The target is an anti-sigma factor antagonist from Pseudomonadota.

Target sequence: MAMQINTSTAGDKAIIRLAGRFDFNDHRTFKMNYEPLLLLATVKTLEIDMEGIEYLDSSALGMMMLLRERSQAVGKTVVLSKPSSTVAQVLDIANFSKLFTITK

Starting binder: DDEEEEEELEEAAENLGEDGRDLLHFVLLILKPLKKKAKKKGKKNPKKKIRIIRLFMKDFKKWLKEFGLDDVAPYVVRRFENLIELLKQ

All structures and outcomes here were computed from models of the interface, and none was measured.

## Design 1: P33A

The binder's P33, in helix 2, only grazed the target's M65. Predicted binding with P33A improved, and the edit was carried forward. Alanine lay lightly against the target's M65, A94 and N95. Proline cannot donate a backbone hydrogen bond, so replacing it may have let the helix settle better.

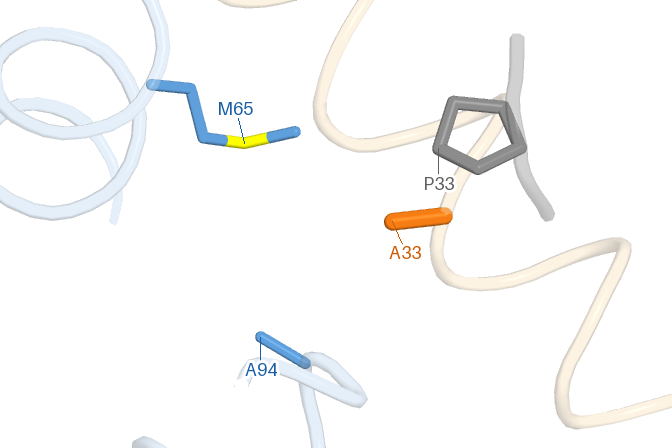
P33A beside the target's M65 and A94, with the old side chain gray, the new one orange and target residues blue. The close-ups each come from a single predicted structure, whose polar contacts are dashed; only those that persist from model to model count as bonds in the text.

## Design 2: D19Q

The binder's D19, in helix 2, touched the target's F24 and formed a salt bridge with its R28. Per the model, D19Q probably impaired recognition of the target. Neutral glutamine kept only F24, and the binder's E18 and D22 also lost their salt bridges to the target's K31. Together, these polar losses may explain the decline.

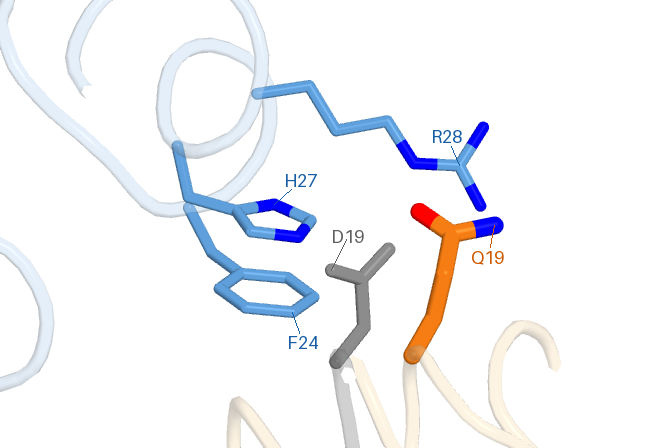
D19Q with the target's F24, H27 and R28.

## Design 3: D59T+E66F

In binder helix 3, D59 hydrogen-bonded to the target's S58 while sitting near the like-charged D57, and E66 brushed its N25. With D59T+E66F included, the binder was expected to fall far short of the best design so far. The model could not place it reliably, so neither edit could be singled out.

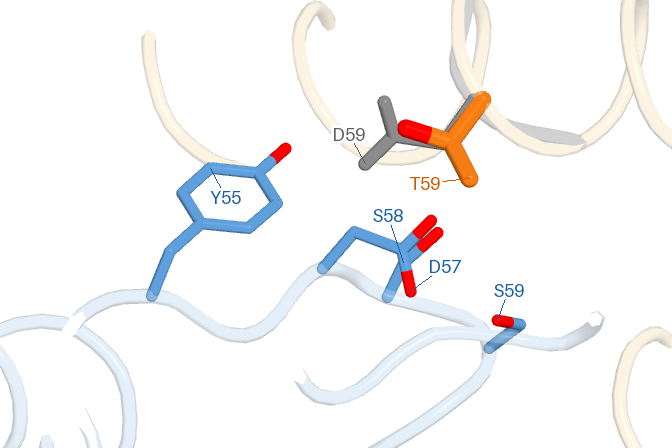
D59T, laid onto the earlier design's pose, with the target's Y55, D57, S58 and S59.

## Design 4: F26W

The binder's F26, in helix 2, nestled among the target's F24, H27, G62, M63 and L66. Computed binding with F26W worsened. Tryptophan kept those partners and reached the target's S59, but the binder's D22 lost the target's H27 and its L23 lost F24. The larger ring probably displaced its neighbors.

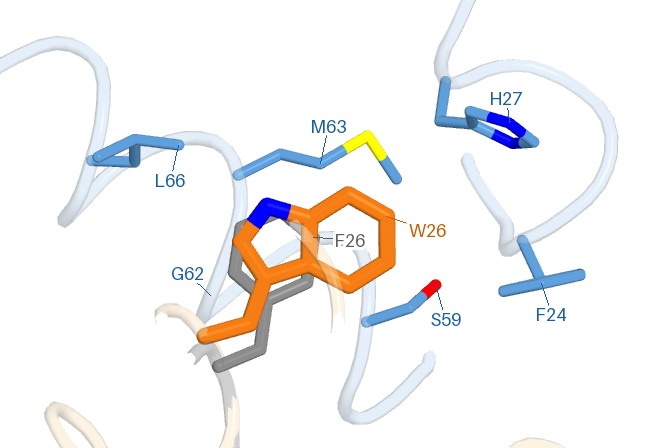
F26W among the target's F24, H27, S59, G62, M63 and L66.

## Design 5: F56L

The binder's F56, in helix 3, lay against the target's S58, L61 and V90, with a backbone hydrogen bond to S58. The model suggested that F56L weakened recognition. Leucine retained S58 but lost L61 and V90, apparently being too short to cover that hydrophobic patch.

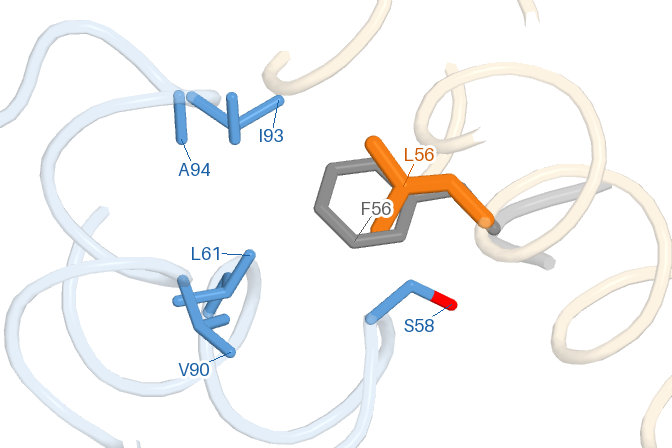
F56L with the target's S58, L61, V90, I93 and A94.

## Design 6: F26W+F60S

The binder's F26 occupied the hollow by the target's F24 and L66, while F60, in helix 3, covered its S58 and S59. Carrying F26W+F60S, the binder was predicted to trail the best design so far by a wide margin. Tryptophan kept the old partners, but serine scarcely reached S58. Since F26W alone cost less, losing the ring at 60 probably added to the damage.

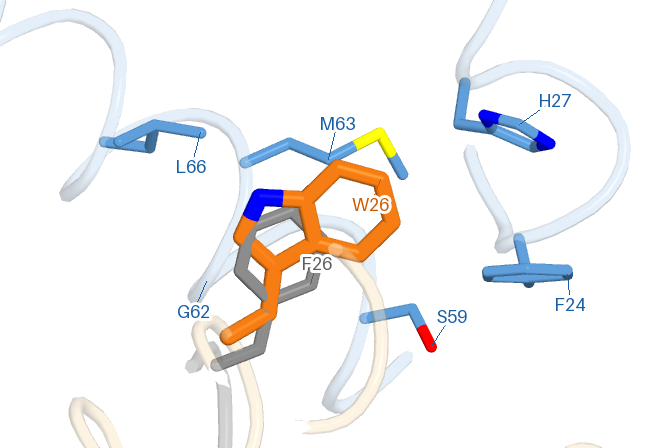
F26W with the target's F24, H27, S59, G62, M63 and L66.

## Design 7: L23I+F56L

The binder's L23, in helix 2, rested on the target's F24, and F56 on its S58, L61 and V90. Modelled binding with L23I+F56L worsened sharply. Isoleucine still touched F24, while leucine kept only S58, without the backbone hydrogen bond. The drop exceeded that of F56L alone, so isoleucine, which branches close to the backbone, may have suited this helical site poorly.

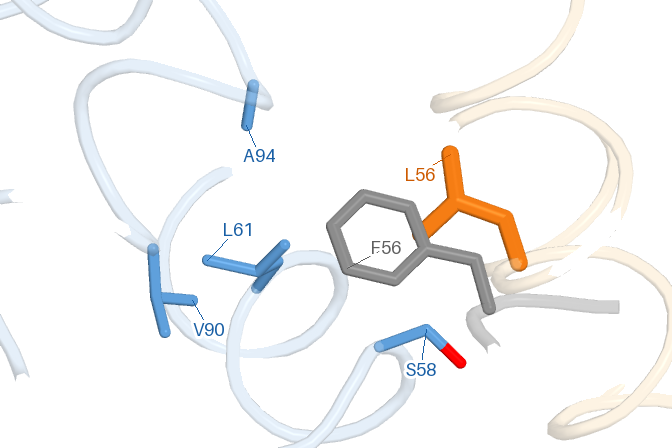
F56L near the target's S58, L61, V90 and A94.

## Design 8: K37Q

The binder's K37, in helix 2, formed a salt bridge with the target's D92, hydrogen-bonded to its backbone and touched N95. According to the model, K37Q probably left recognition intact, and it was not kept. Glutamine retained only N95, suggesting that the D92 bonds contributed little, as is common for exposed charge pairs.

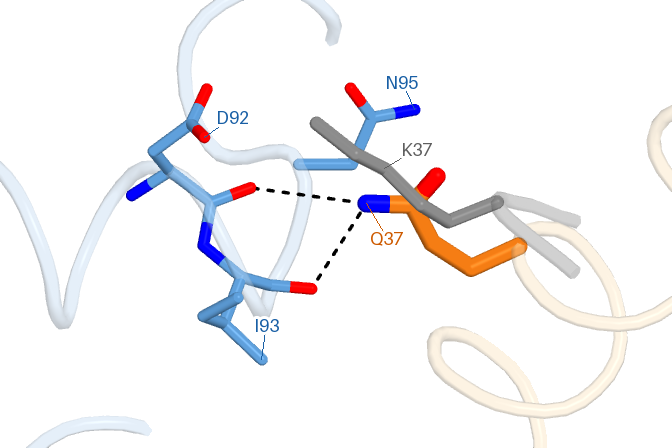
K37Q with the target's D92, I93 and N95.

## Design 9: K37R

The same binder lysine, touching the target's D92 and N95, became arginine. With K37R in place, the binder was expected to track the best design so far closely. Arginine kept the D92 bonds, reached the target's I93 and hydrogen-bonded to N95. Extra contacts here apparently bought nothing, and lysine stayed.

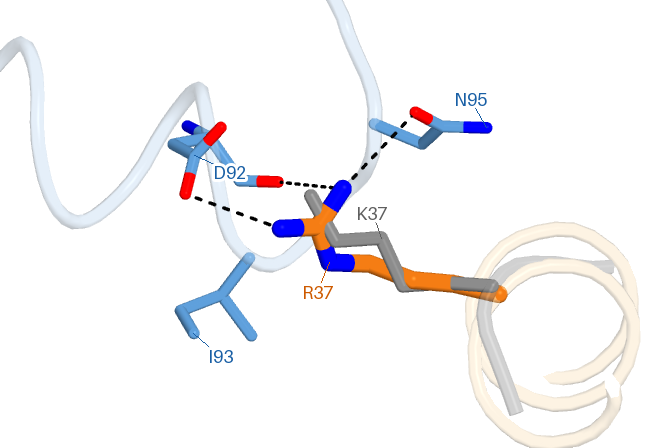
K37R with the target's D92, I93 and N95.

## Design 10: F60V

The binder's F60 lay across the target's S58 and S59. Predicted binding with F60V worsened greatly. Valine just skimmed S58, and the binder's D59 lost a hydrogen bond to that serine. Taken with F60S, this suggested that hydrophobicity was insufficient without the ring's size and reach.

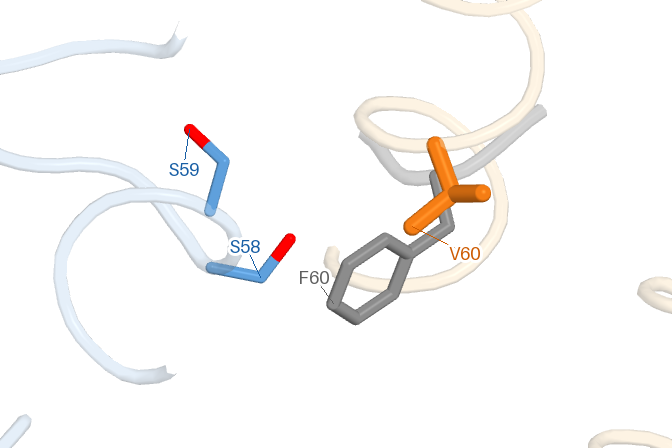
F60V opposite the target's S58 and S59.

## Design 11: L23K

The binder's L23 leaned on the target's F24. Per the model, L23K probably impaired recognition severely, and no trustworthy arrangement of the complex emerged. Burying a charge against that ring would be costly, which is a plausible though unconfirmed explanation.

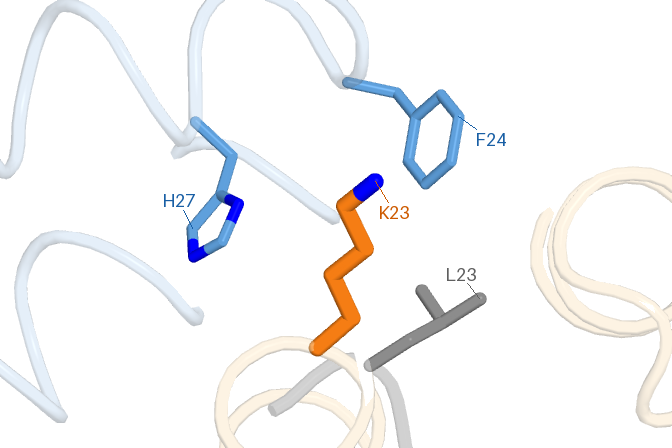
L23K near the target's F24 and H27.

## Design 12: L23V+I30M

In binder helix 2, L23 touched the target's F24 and I30 its L61. With L23V+I30M included, the binder was predicted to do far worse than the best design so far. Its placement was too uncertain to read contacts. Valine may have shared isoleucine's difficulty at 23, but methionine could also have been responsible.

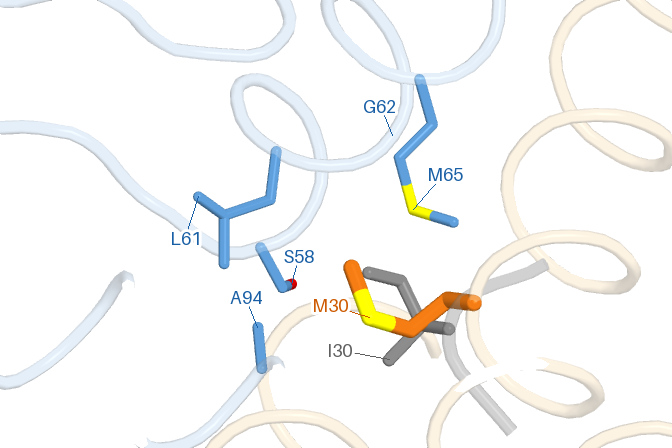
I30M with the target's S58, L61, G62, M65 and A94.

## Design 13: F26M+K40Q

The binder's F26 sat among the target's F24, H27, G62, M63 and L66, while K40, in a loop, had no lasting target contact. Computed binding with F26M+K40Q improved, and both edits were carried forward.

Methionine kept the same partners, and glutamine stayed off the target. The binder's D22 and H25 gained contact with the target's L66, and D22 formed a salt bridge with its R70, although the binder's F56 lost V90. A flexible chain may have fitted the hollow better than a ring, but neither edit was tested alone.

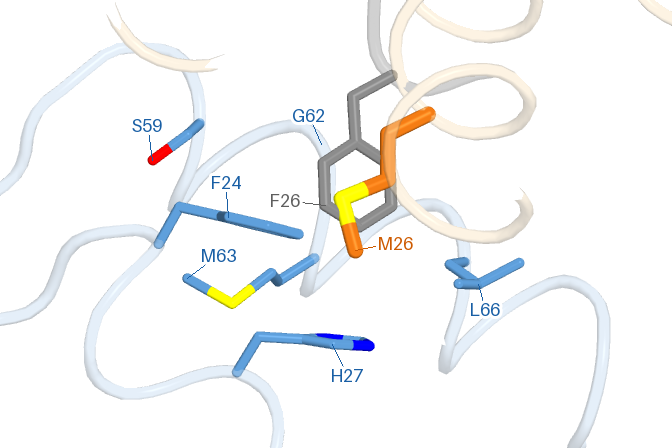
F26M among the target's F24, H27, S59, G62, M63 and L66.

## Design 14: D19Y+K37R

At this stage the binder's D19 touched the target's H27, and K37 its N95. The model indicated that D19Y+K37R probably left recognition unchanged, and neither edit was kept. Tyrosine retained H27 and hydrogen-bonded to the target's R28, while arginine touched only N95. A negative charge at 19 therefore seemed dispensable here, perhaps because tyrosine engaged R28 where glutamine had not.

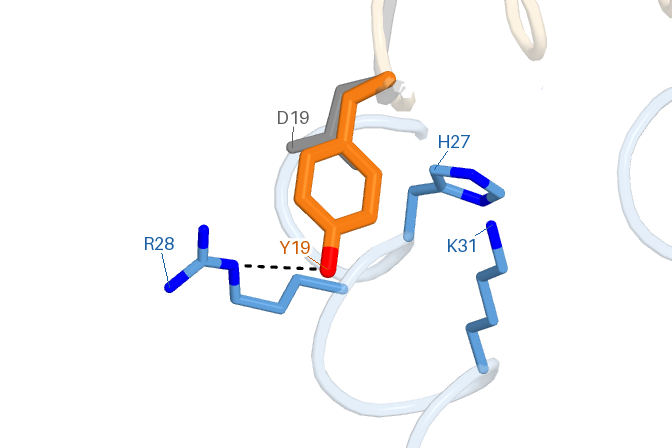
D19Y with the target's H27, R28 and K31.

## Design 15: H25L+W63N

The binder's H25, in helix 2, touched the target's L66 and hydrogen-bonded to E69. Its W63, in helix 3, covered the target's D23, F24 and N25 and hydrogen-bonded to D57. With H25L+W63N, the binder was expected to underperform the best design so far. Leucine lost E69, while asparagine kept only F24 and found a hydrogen bond to the target's S59. Either loss could have mattered.

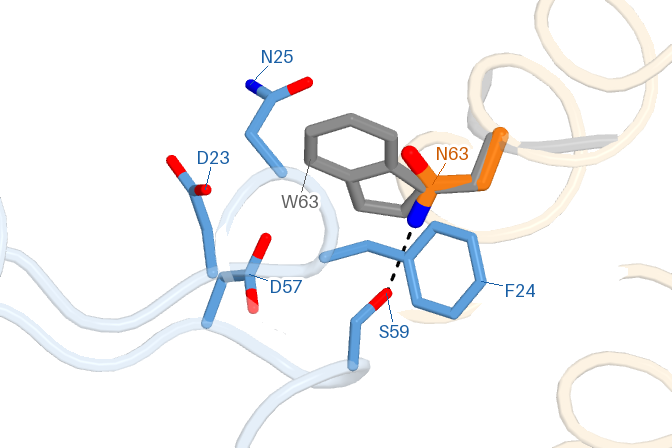
W63N with the target's D23, F24, N25, D57 and S59.

## Design 16: I30L+K61I

The binder's I30 contacted the target's L61, G62 and M65, while its K61, in helix 3, had no persistent target partner. Predicted binding with I30L+K61I improved, and both edits were carried forward.

Leucine touched only M65, and isoleucine stayed off the target. The binder's F56 regained the target's V90 and its backbone bond to S58, and the binder's D19 regained R28. The edited residues' own contacts did not explain the gain. Either edit might have helped the helices seat better.

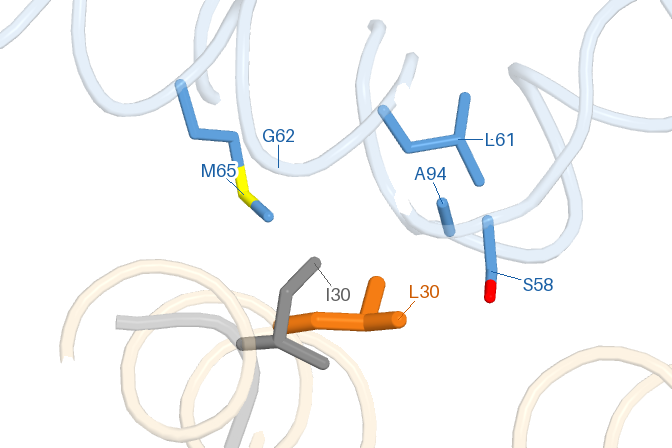
I30L with the target's S58, L61, G62, M65 and A94.

## Design 17: E14K+W63N

The binder's E14, in helix 1, made no consistent target contact. Its W63 spanned the target's D23, F24 and N25 and hydrogen-bonded to D57 and S59. Per the model, E14K+W63N probably impaired recognition. Lysine also stayed clear of the target, and asparagine retained only F24 and S59. The lost tryptophan surface was the likelier cause, though the charge reversal could have contributed.

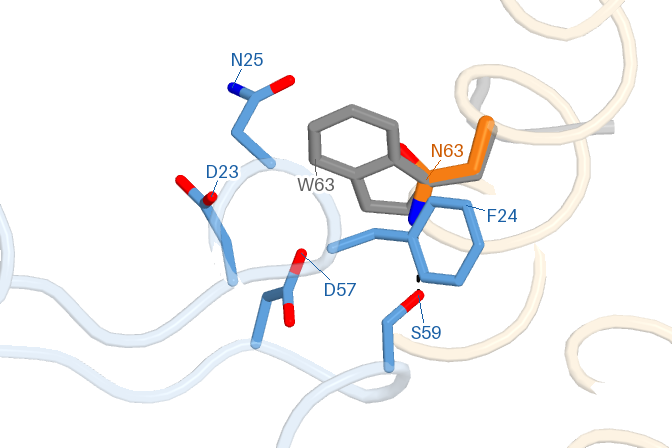
W63N beside the target's D23, F24, N25, D57 and S59.

## Design 18: I52V+W63N

In binder helix 3, I52 touched the target's I93, and W63 covered the patch around its F24. With I52V+W63N included, the binder was predicted to lag behind the best design so far. Valine kept I93, while asparagine again lost D23, N25 and D57. W63N was never tested alone, but its decline with each different partner pointed to a need for the large ring.

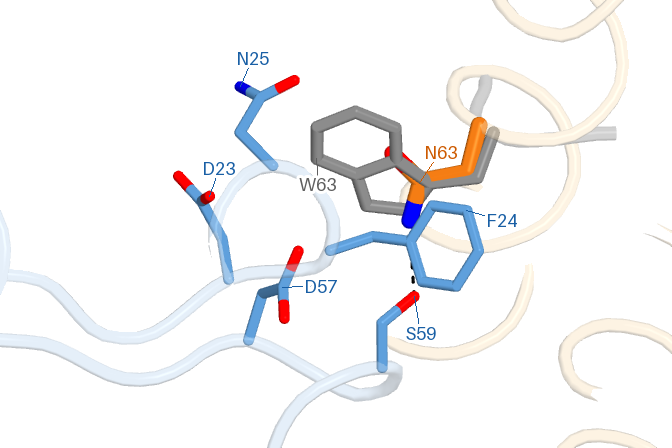
W63N facing the target's D23, F24, N25, D57 and S59.

## The resulting binder

The best overall was design 16, carrying F26M+I30L+P33A+K40Q+K61I. It had a confidently modelled interface and was predicted to bind far better than the start.

Final sequence: DDEEEEEELEEAAENLGEDGRDLLHMVLLLLKALKKKAKQKGKKNPKKKIRIIRLFMKDFIKWLKEFGLDDVAPYVVRRFENLIELLKQ

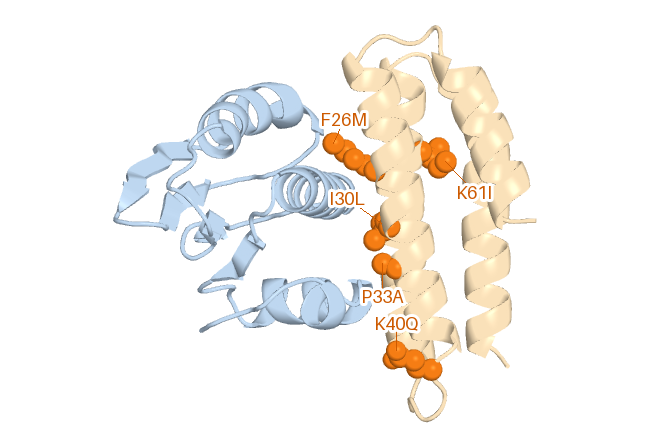
The final complex, with the target pale blue, the binder pale orange and side chains that differ from the start as orange spheres.

## What this target wants

The predictions favor a hydrophobic core on binder helices 2 and 3. In helix 2, they favor leucine at 23 against the target's F24, methionine at 26 in the hollow by its G62, M63 and L66, and leucine at 30 on its M65, though the last two arrived with other edits. Alanine is preferred to proline at 33.

In helix 3, they favor large aromatics: F56 over the target's L61 and V90, F60 over its S58 and S59, and W63 around its F24 and D57.

Around this core, the favored design keeps the binder's E18, D19 and D22 facing the target's K31, R28 and R70, and the binder's H25 bonded to the target's E69. Position 37 accepts lysine, arginine or glutamine.

The predictions argue against shrinking the helix 3 aromatics, tryptophan at 26, glutamine at 19, and lysine or probably isoleucine or valine at 23. Additional contacts alone did not reliably improve predicted binding.